Student: The target is an acyltransferase from Nocardioides sp., possibly just one domain of it: MVSMRKSFWVARGILYRAYLGRIGWGSYLGRPTFVLGARSVYLGARVRIFPGARLEVHGGGQIVIADNVSIAQNVHITAMGKLEIGEGTRIAPNVALTDIDHDYSRVAEPGFAAWDRFTRTCIGARCFIGAGAVILPGTTLGQGSIVGANSVVRGEYPPGTVLGGSPARRIKS

The starting design is a 65-residue minibinder: DEFEEALKALKQNPEAYKFFKELAKKFKNGDIDPDEVVDIGEEYAEEHGDEDFAFFVVFPIGFLS

This is the structural model for those sequences.
């Protein structure tokens, strides 16, 4: 018996055509935890998003997910600039990606100031991001890069880089 | 075609067709969002044991908007 839940994930994808900035054919979503700025979220074709996603666009930002990207459960993506995920990339469960630097961690600070800023975060095509990894602002992963589980990643990396650890380091070239 | 197939099946079940129209109206008017549509549809399917509900009721609503 094919899961009734996957049938509803496909139906959600169709309904999201009226909600997102774009969603290409063959894409589907499990129930997200939270979506903010949906009209600035762009999904390509055959994008597969598993339940529990948090997709947050702040200010004039965008979340752009190219074709054939797979996003597992409980992935959090927050953007204030243009955050891009390249074609065919696979993101394992509980990954966090952001281009926003320190802004939401200041909720308790007196002397309110709108210090919202971002540093471009871009994930290339056909990357694999291991479970529990955190992709910090300013990260660029070249195509075909691999991030080990529970890694904390910051910086610009050329294609085919393998990273691991907290803070992440290039693993044996 | 997929939409037309869904409508044919719905018309064979007046109660489901009425439910579809009411739900589609709410979605089209912006009274409920896509996740609310799916939540309501899942609850209905479970209560009625209707394995095809997503295809014949919820899926077509997306094409009306």
């Amino acid at each position: 018996m094919v899961s009734m839940r996957k049938s509803f994930w496909v139906a959600r994808g169709i309904l999201y055509r009226a909600y997102l900035g774009r969603i290409g054919w063959g894409s589907y979503l499990g129930r997200p935890t939270f979506v903010l700025g949906a009209r600035s979220v762009y999904l390509g074709a055959r994008v597969r998003i598993f339940p529990g996603a948090r997709l947050e666009v702040h200010g004039g930002g965008q979340i752009v997910i190219a074709d054939n990207v797979s996003i597992a459960q409980n992935v959090h993506i927050t953007a204030m600039g243009k955050l891009e995920i390249g074609e065919g990339t696979r993101i394992a469960p509980n990954v966090a990606l952001t281009d926003i630097d320190h802004d939401y961690s200041r909720v308790a600070e007196p002397g309110f100031a709108a210090w919202d800023r971002f540093t471009r975060t871009c994930i290339g095509a056909r990357c694999f991001i291991g479970a529990g990894a955190v992709i910090l602002p300013g990260t660029t992963l070249g195509q075909g890069s691999i991030v080990g589980a529970n890694s904390v990643v910051r910086g610009e990396y050329p294609p085919g880089t393998v990273l691991g650890g907290s803070p992440a380091r290039r693993i044996k070239s | 075609d997929e939409f037309e197939e869904a409508l044919k099946a719905l018309k064979q079940n007046p109660e489901a067709y009425k439910f579809f129209k009411e739900l589609a109206k709410k979605f089209k008017n912006g009274d409920i969002d896509p996740d609310e549509v799916v939540d309501i549809g899942e609850e209905y399917a479970e209560e009625h044991g209707d394995e095809d509900f997503a295809f014949f009721v919820v899926f077509p609503i997306g094409f009306l908007s």

What does the binding site look like?

Tutor: All structures and binding effects here are computed predictions, not experimental findings. The site lies mostly along a helical stretch of the target, where Met4, Phe8, Ile14, Leu15, Tyr16 and Tyr19 offer nonpolar and aromatic surface. Target Arg12 adds positive charge, as does Arg31, in a loop beside Pro32. The binder meets this site mainly through helices 3 and 4, with help from Phe27 in helix 2.

Student: What happens when the binder takes the mutations Asp35Gln/Glu51Phe?

Tutor: Predicted affinity falls, so the starting design remains the running best. Binder Asp35, in helix 3, forms a salt bridge with target Arg12, hydrogen-bonds to Tyr16 and touches Pro32. Binder Glu51, in helix 4, rests against target Met4. The variant cannot be placed reliably, so its contacts are unknown. Neutral glutamine cannot keep the salt bridge, a plausible cost, but either mutation could be responsible.

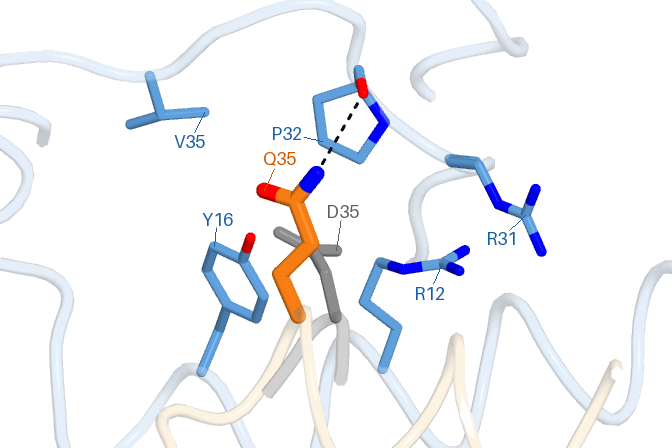
Binder Asp35Gln, with the old side chain in gray, the new one in orange, and target Arg12, Tyr16, Arg31, Pro32 and Val35 in blue. Here and below, any dashes link polar atoms that lie close in one sampled model; only those that persist from model to model count as bonds in the text.

Student: What about Gly41Arg/Glu42Lys, both in helix 3?

Tutor: That pair is predicted to destabilize the complex greatly and is dropped. Binder Gly41 only grazes target Phe8, while Glu42 lies against it. No dependable binding arrangement emerges for the variant. Arginine may crowd a spot where glycine leaves room, and the added positive charge may be unwelcome near the target's arginines.

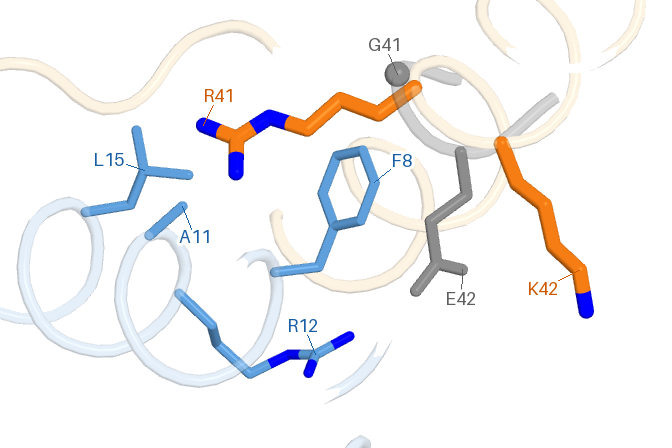
Binder Gly41Arg/Glu42Lys laid onto the earlier design's pose, with target Phe8, Ala11, Arg12 and Leu15.

Student: How does Asp35Leu/Asp39Phe fare?

Tutor: It is predicted to be harmful, and the starting design stays. These helix 3 aspartates pair with target Arg12 and Arg31, respectively. The variant's placement is uncertain, but hydrocarbon side chains can supply neither those salt bridges nor the hydrogen bond to target Tyr16. This part of the site seems to prefer acidic partners.

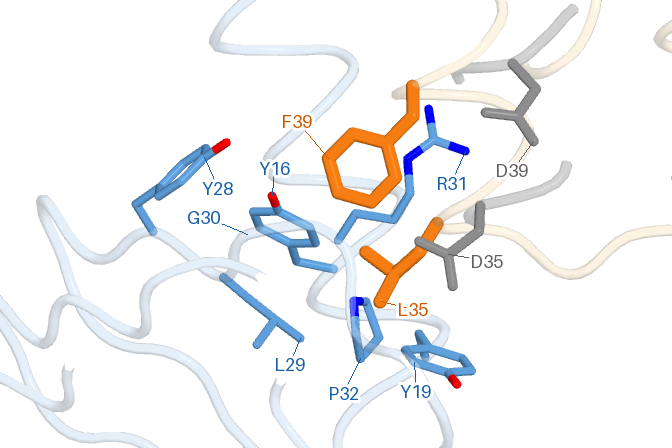
Binder Asp35Leu/Asp39Phe, with target residues including Tyr16, Tyr19, Arg31 and Pro32.

Student: And Pro34Asp/Asp39Pro?

Tutor: Predicted affinity decreases sharply, so neither is kept. Binder Pro34, in helix 3, nestles among target Leu15, Tyr16 and Tyr19, and binder Asp39 pairs with target Arg31. With no trustworthy structure for the variant, the reasons are inferences: aspartate would put a charge against nonpolar surface, while proline at 39 would remove a salt bridge and could distort the helix.

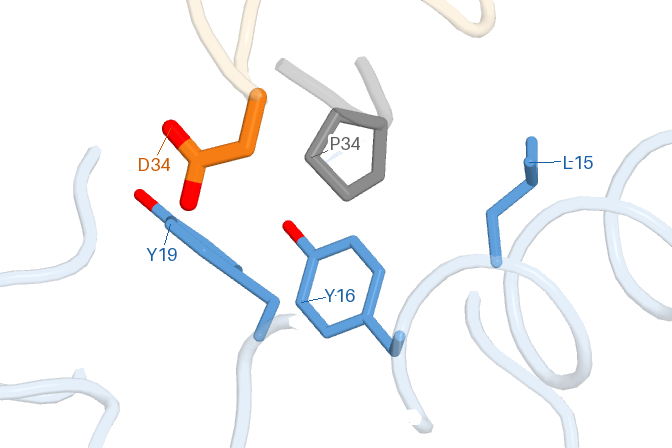
Binder Pro34Asp superimposed on the earlier design's pose, with target Leu15, Tyr16 and Tyr19.

Student: What does Val58Leu/Phe59Val do in helix 4?

Tutor: It is predicted to stabilize the complex and becomes the running best. Binder Val58 touches target Phe8, and the longer leucine reaches Ala11 as well. At binder position 59, valine keeps the contact that phenylalanine makes with target Ile14. Elsewhere, target Tyr19 gains packing from binder Phe27 and a hydrogen bond from the backbone of binder Ile32. Redistributing nonpolar bulk may let the binder settle more closely, though neither mutation can be credited alone.

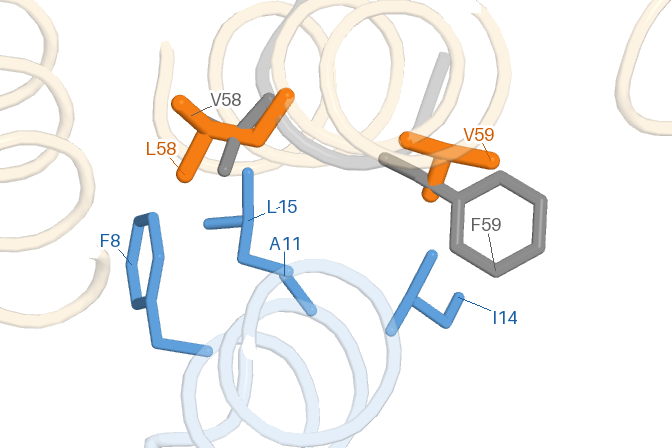
Binder Val58Leu/Phe59Val, with target Phe8, Ala11, Ile14 and Leu15.

Student: What comes of adding Ala6Met/Pro60Thr?

Tutor: Predicted affinity rises substantially, and both mutations are carried forward. Neither position 6, in helix 1, nor position 60, in helix 4, has lasting contact with the target before or after. Binder Val59 gains a contact with target Ala11, while binder Val38 loses its contact with target Phe8. Those shifts hardly explain so large an effect. Replacing proline might make helix 4 more regular, or methionine might improve the binder's internal packing.

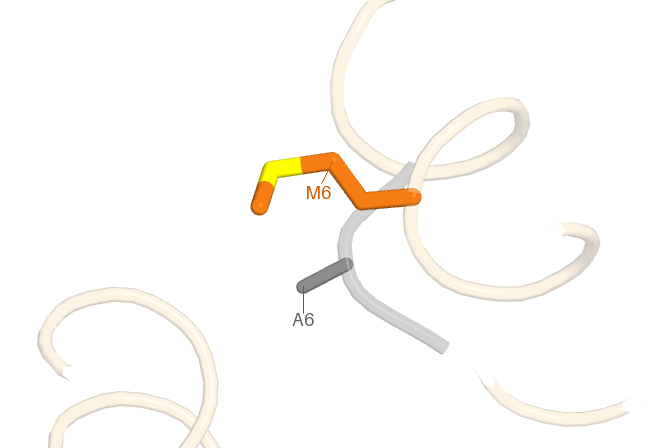
Binder Ala6Met, with the old binder laid onto the new pose and no target residue near enough to draw.

Student: What about Ile32Tyr/Asp33Ile, in the loop before helix 3?

Tutor: Predicted affinity is about the same, so the running best stands. Binder Tyr32 lacks the backbone hydrogen bond that Ile32 makes to target Tyr19, and binder Phe27 also loses touch with that residue. Binder Ile33 leans on it just as Asp33 does. The lost contacts may be worth little, or the more hydrophobic isoleucine may compensate.

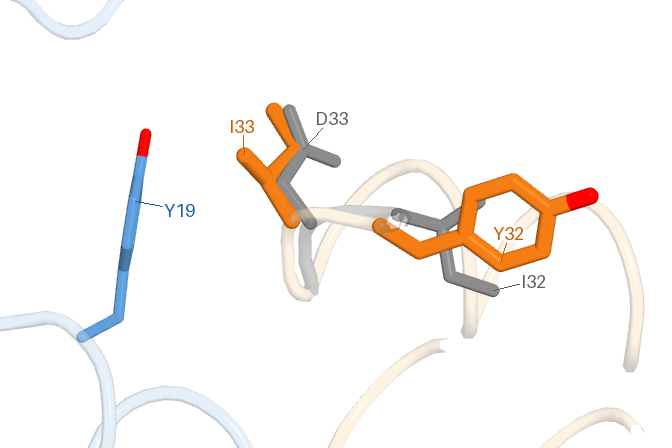
Binder Ile32Tyr/Asp33Ile, with target Tyr19.

Student: How does Lys25Arg/Val37Thr turn out?

Tutor: It is predicted to be helpful and becomes the running best. Binder position 25, in helix 2, makes no sustained target contact with either side chain. In helix 3, Thr37 sits against target Leu15 as Val37 does, keeping a similar branched shape while adding a hydroxyl. The contacts do not explain the gain or show which mutation supplies it.

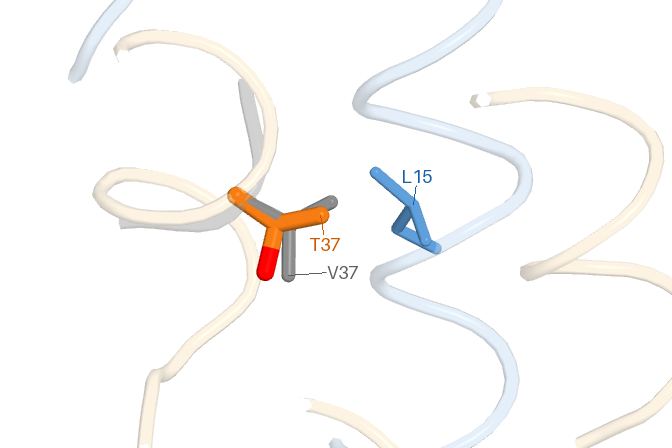
Binder Val37Thr, with target Leu15.

Student: And Pro34Trp/Glu42Phe?

Tutor: Predicted affinity falls steeply, and the pair is discarded. In the running best, Pro34 fits against target Leu15, Tyr16 and Tyr19, and Glu42 meets target Phe8. Where the variant would sit is unclear. Aromatic neighbors do not guarantee room for another ring, and tryptophan may be too large for the space that proline occupies. Phenylalanine could also share the blame.

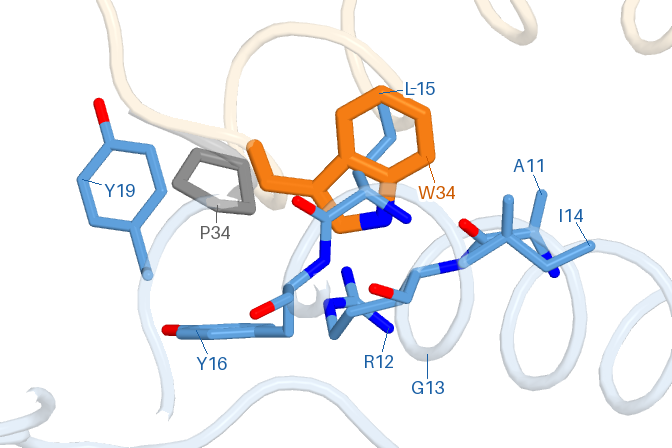
Binder Pro34Trp laid onto the earlier design's pose, with target residues including Leu15, Tyr16 and Tyr19.

Student: What is the effect of Glu42Met/Ile61Tyr?

Tutor: This variant is predicted to be very harmful and is not kept. Binder Met42 still touches target Phe8, as the glutamate does. In helix 4, however, Tyr61 fails to hold the contact that Ile61 makes with target Leu15. Binder Leu58 also loses target Phe8 and Ala11, and binder Phe63 loses target Ile14, although binder Val38 regains target Phe8. The pattern suggests that the larger tyrosine disturbs the seating of helix 4, but its effect is not isolated.

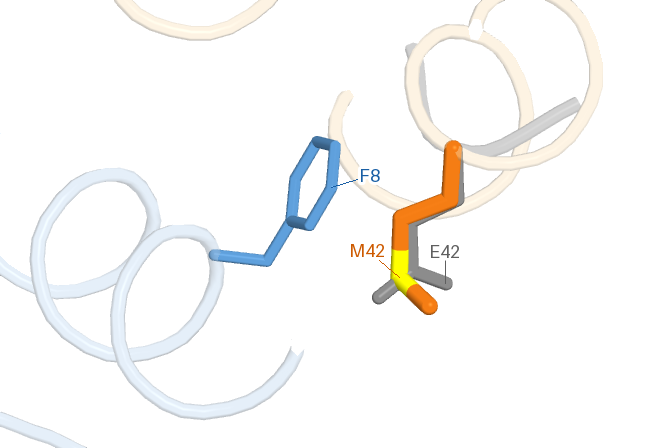
Binder Glu42Met, with target Phe8.

Student: What about Ile40Glu/Asp52Met?

Tutor: The pair is predicted to be harmless but brings no clear gain, so it is left out. Position 40, in helix 3, has no persistent target contact in either form. Position 52, in helix 4, only brushes target Met4, whether it holds aspartate or methionine. Both probably lie too far toward the margins for their chemistry to matter much.

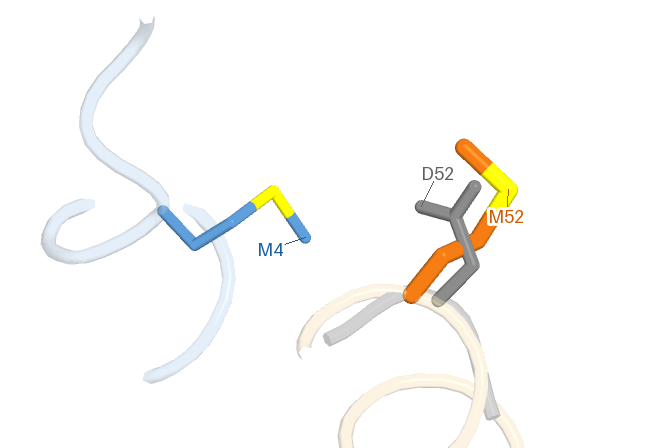
Binder Asp52Met, with target Met4.

Student: How about Ile32Leu/His48Asn?

Tutor: Predicted affinity is essentially unchanged, and the running best stays. In that design, loop residue Ile32 now only skims target Tyr19, whereas Leu32 makes a backbone hydrogen bond to it. Binder position 48, in helix 3, holds no regular contact either way. An exposed hydrogen bond may add little because it replaces bonds to water.

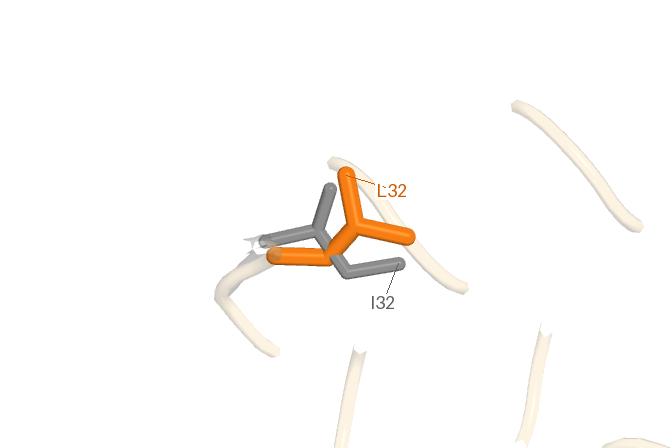
Binder Ile32Leu, with no target residue close enough to appear.

Student: What if Ile32Leu comes with a different partner, as Leu10Val/Ile32Leu?

Tutor: Again predicted affinity holds about level, and neither mutation is adopted. Binder position 10, in helix 1, does not engage the target consistently as leucine or valine. The backbone hydrogen bond from Leu32 to target Tyr19 appears here too. Its arrival without a gain in both variants suggests that it contributes little.

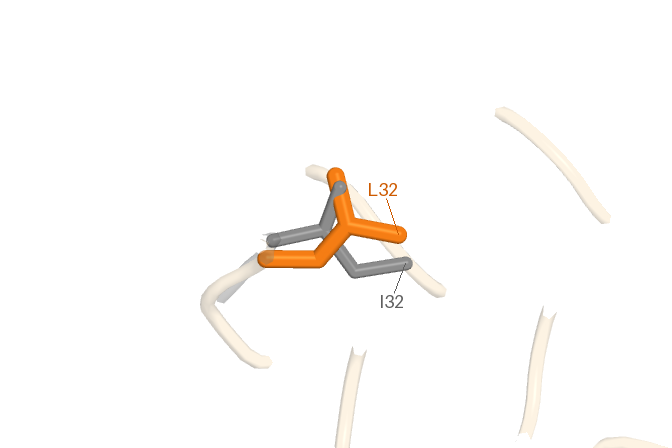
Binder Ile32Leu in the Leu10Val/Ile32Leu variant, with no target residue within drawing range.

Student: What does Lys28Arg/Asp33Ser do?

Tutor: It is predicted to be roughly neutral, leaving the running best in place. Position 28, in helix 2, keeps its positive charge and still has no stable target contact. In the loop, Asp33 rests on target Tyr19, while the smaller serine scarcely reaches it. That contact appears dispensable.

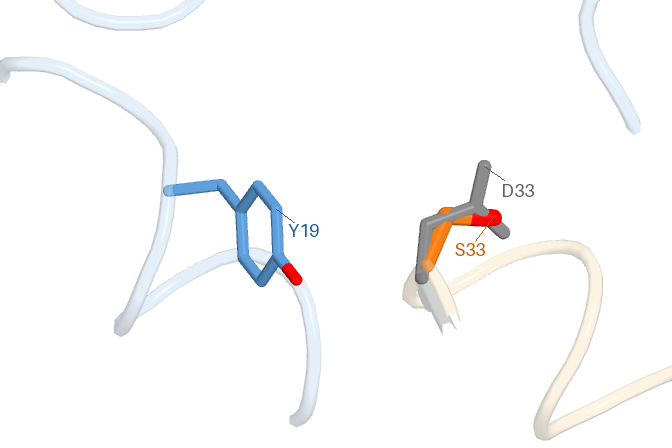
Binder Asp33Ser, with target Tyr19.

Student: And Pro34Tyr/Leu58Ile?

Tutor: These mutations are predicted to destabilize the complex severely and are set aside. In the running best, Pro34 meets target Leu15, Tyr16 and Tyr19, and Leu58 now spans target Phe8, Ala11 and Leu15. The variant's contacts cannot be assigned with confidence. Isoleucine branches closer to the backbone and may fit less well at 58. Aspartate, tryptophan and tyrosine at 34 all accompany large predicted losses, which suggests that proline's compact, rigid ring matters, although each comes with a second mutation.

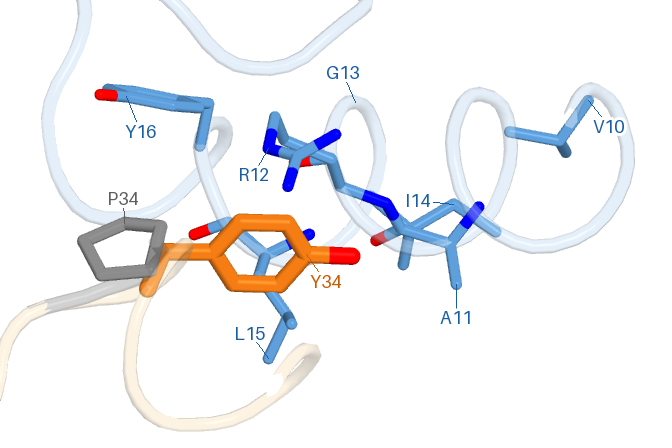
Binder Pro34Tyr superimposed on the earlier design's pose, with target residues including Ala11, Arg12, Leu15 and Tyr16.

Student: What happens with Phe27His/Asp33Leu?

Tutor: Predicted affinity decreases greatly, so the running best is retained. Binder Phe27, in helix 2, covers target Leu15, Ala18 and Tyr19, but the smaller, more polar histidine reaches only Leu15. Binder Leu33 keeps the loop's contact with target Tyr19. Since variants with isoleucine or serine at 33 are tolerated, histidine is the likelier cause, though this pair cannot establish that.

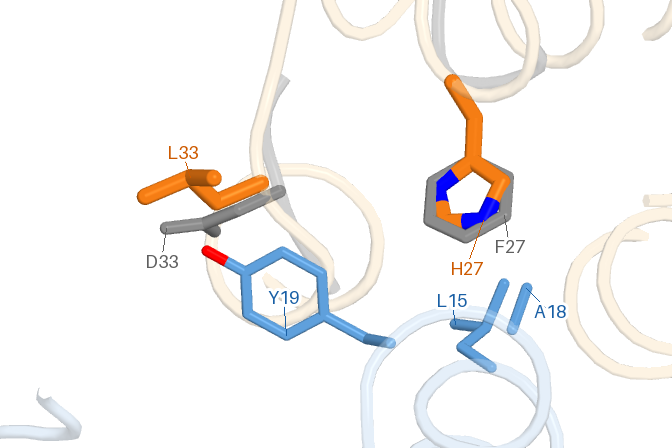
Binder Phe27His/Asp33Leu, with target Leu15, Ala18 and Tyr19.

Student: Which design is best overall?

Tutor: The one carrying Ala6Met/Lys25Arg/Val37Thr/Val58Leu/Phe59Val/Pro60Thr. Its predicted affinity is far above that of the starting design, and its interface is modelled with confidence.

Its sequence is: DEFEEMLKALKQNPEAYKFFKELARKFKNGDIDPDETVDIGEEYAEEHGDEDFAFFVLVTIGFLS

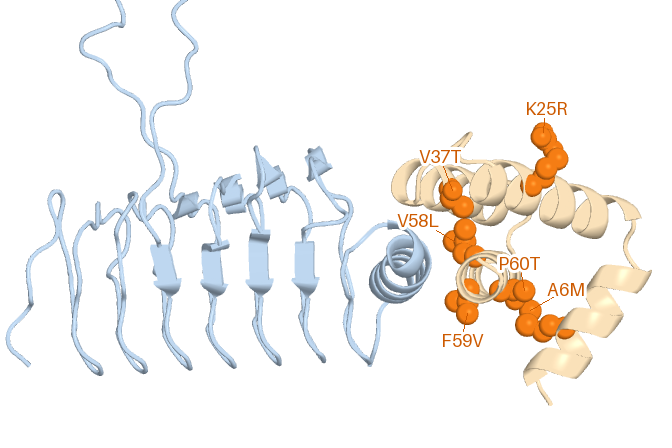
The final complex, with the target in pale blue, the binder in pale orange, and side chains that differ from the start as orange spheres.

Student: So what does this target want from a binder?

Tutor: The predictions favor a closely fitted nonpolar face against the target's helical stretch. On binder helix 4, that means moderately sized aliphatic side chains: Leu58 against target Phe8, Ala11 and Leu15, Val59 against target Ala11 and Ile14, and Ile61 against target Leu15. Flanking them, binder Phe55 meets target Ser7 and Ala11, and binder Phe63 meets target Ile14 and Arg17, though no variant tests those two positions. Around target Leu15 and Tyr19, the favored binder residues are an aromatic Phe27 and a compact Pro34, with a small branched residue nearby at 37.

The predictions also favor keeping binder Asp35 and Asp39 opposite target Arg12 and Arg31. Positions without direct contact count too, since Met6 and Thr60 together bring a large predicted gain, whereas loop positions 32 and 33 tolerate several side chains.

Judging from paired mutations, the changes to avoid are removing those helix 3 aspartates, putting proline at 39, adding positive charge at 41 and 42, placing charge or bulk at 34, and using histidine at 27 or tyrosine at 61.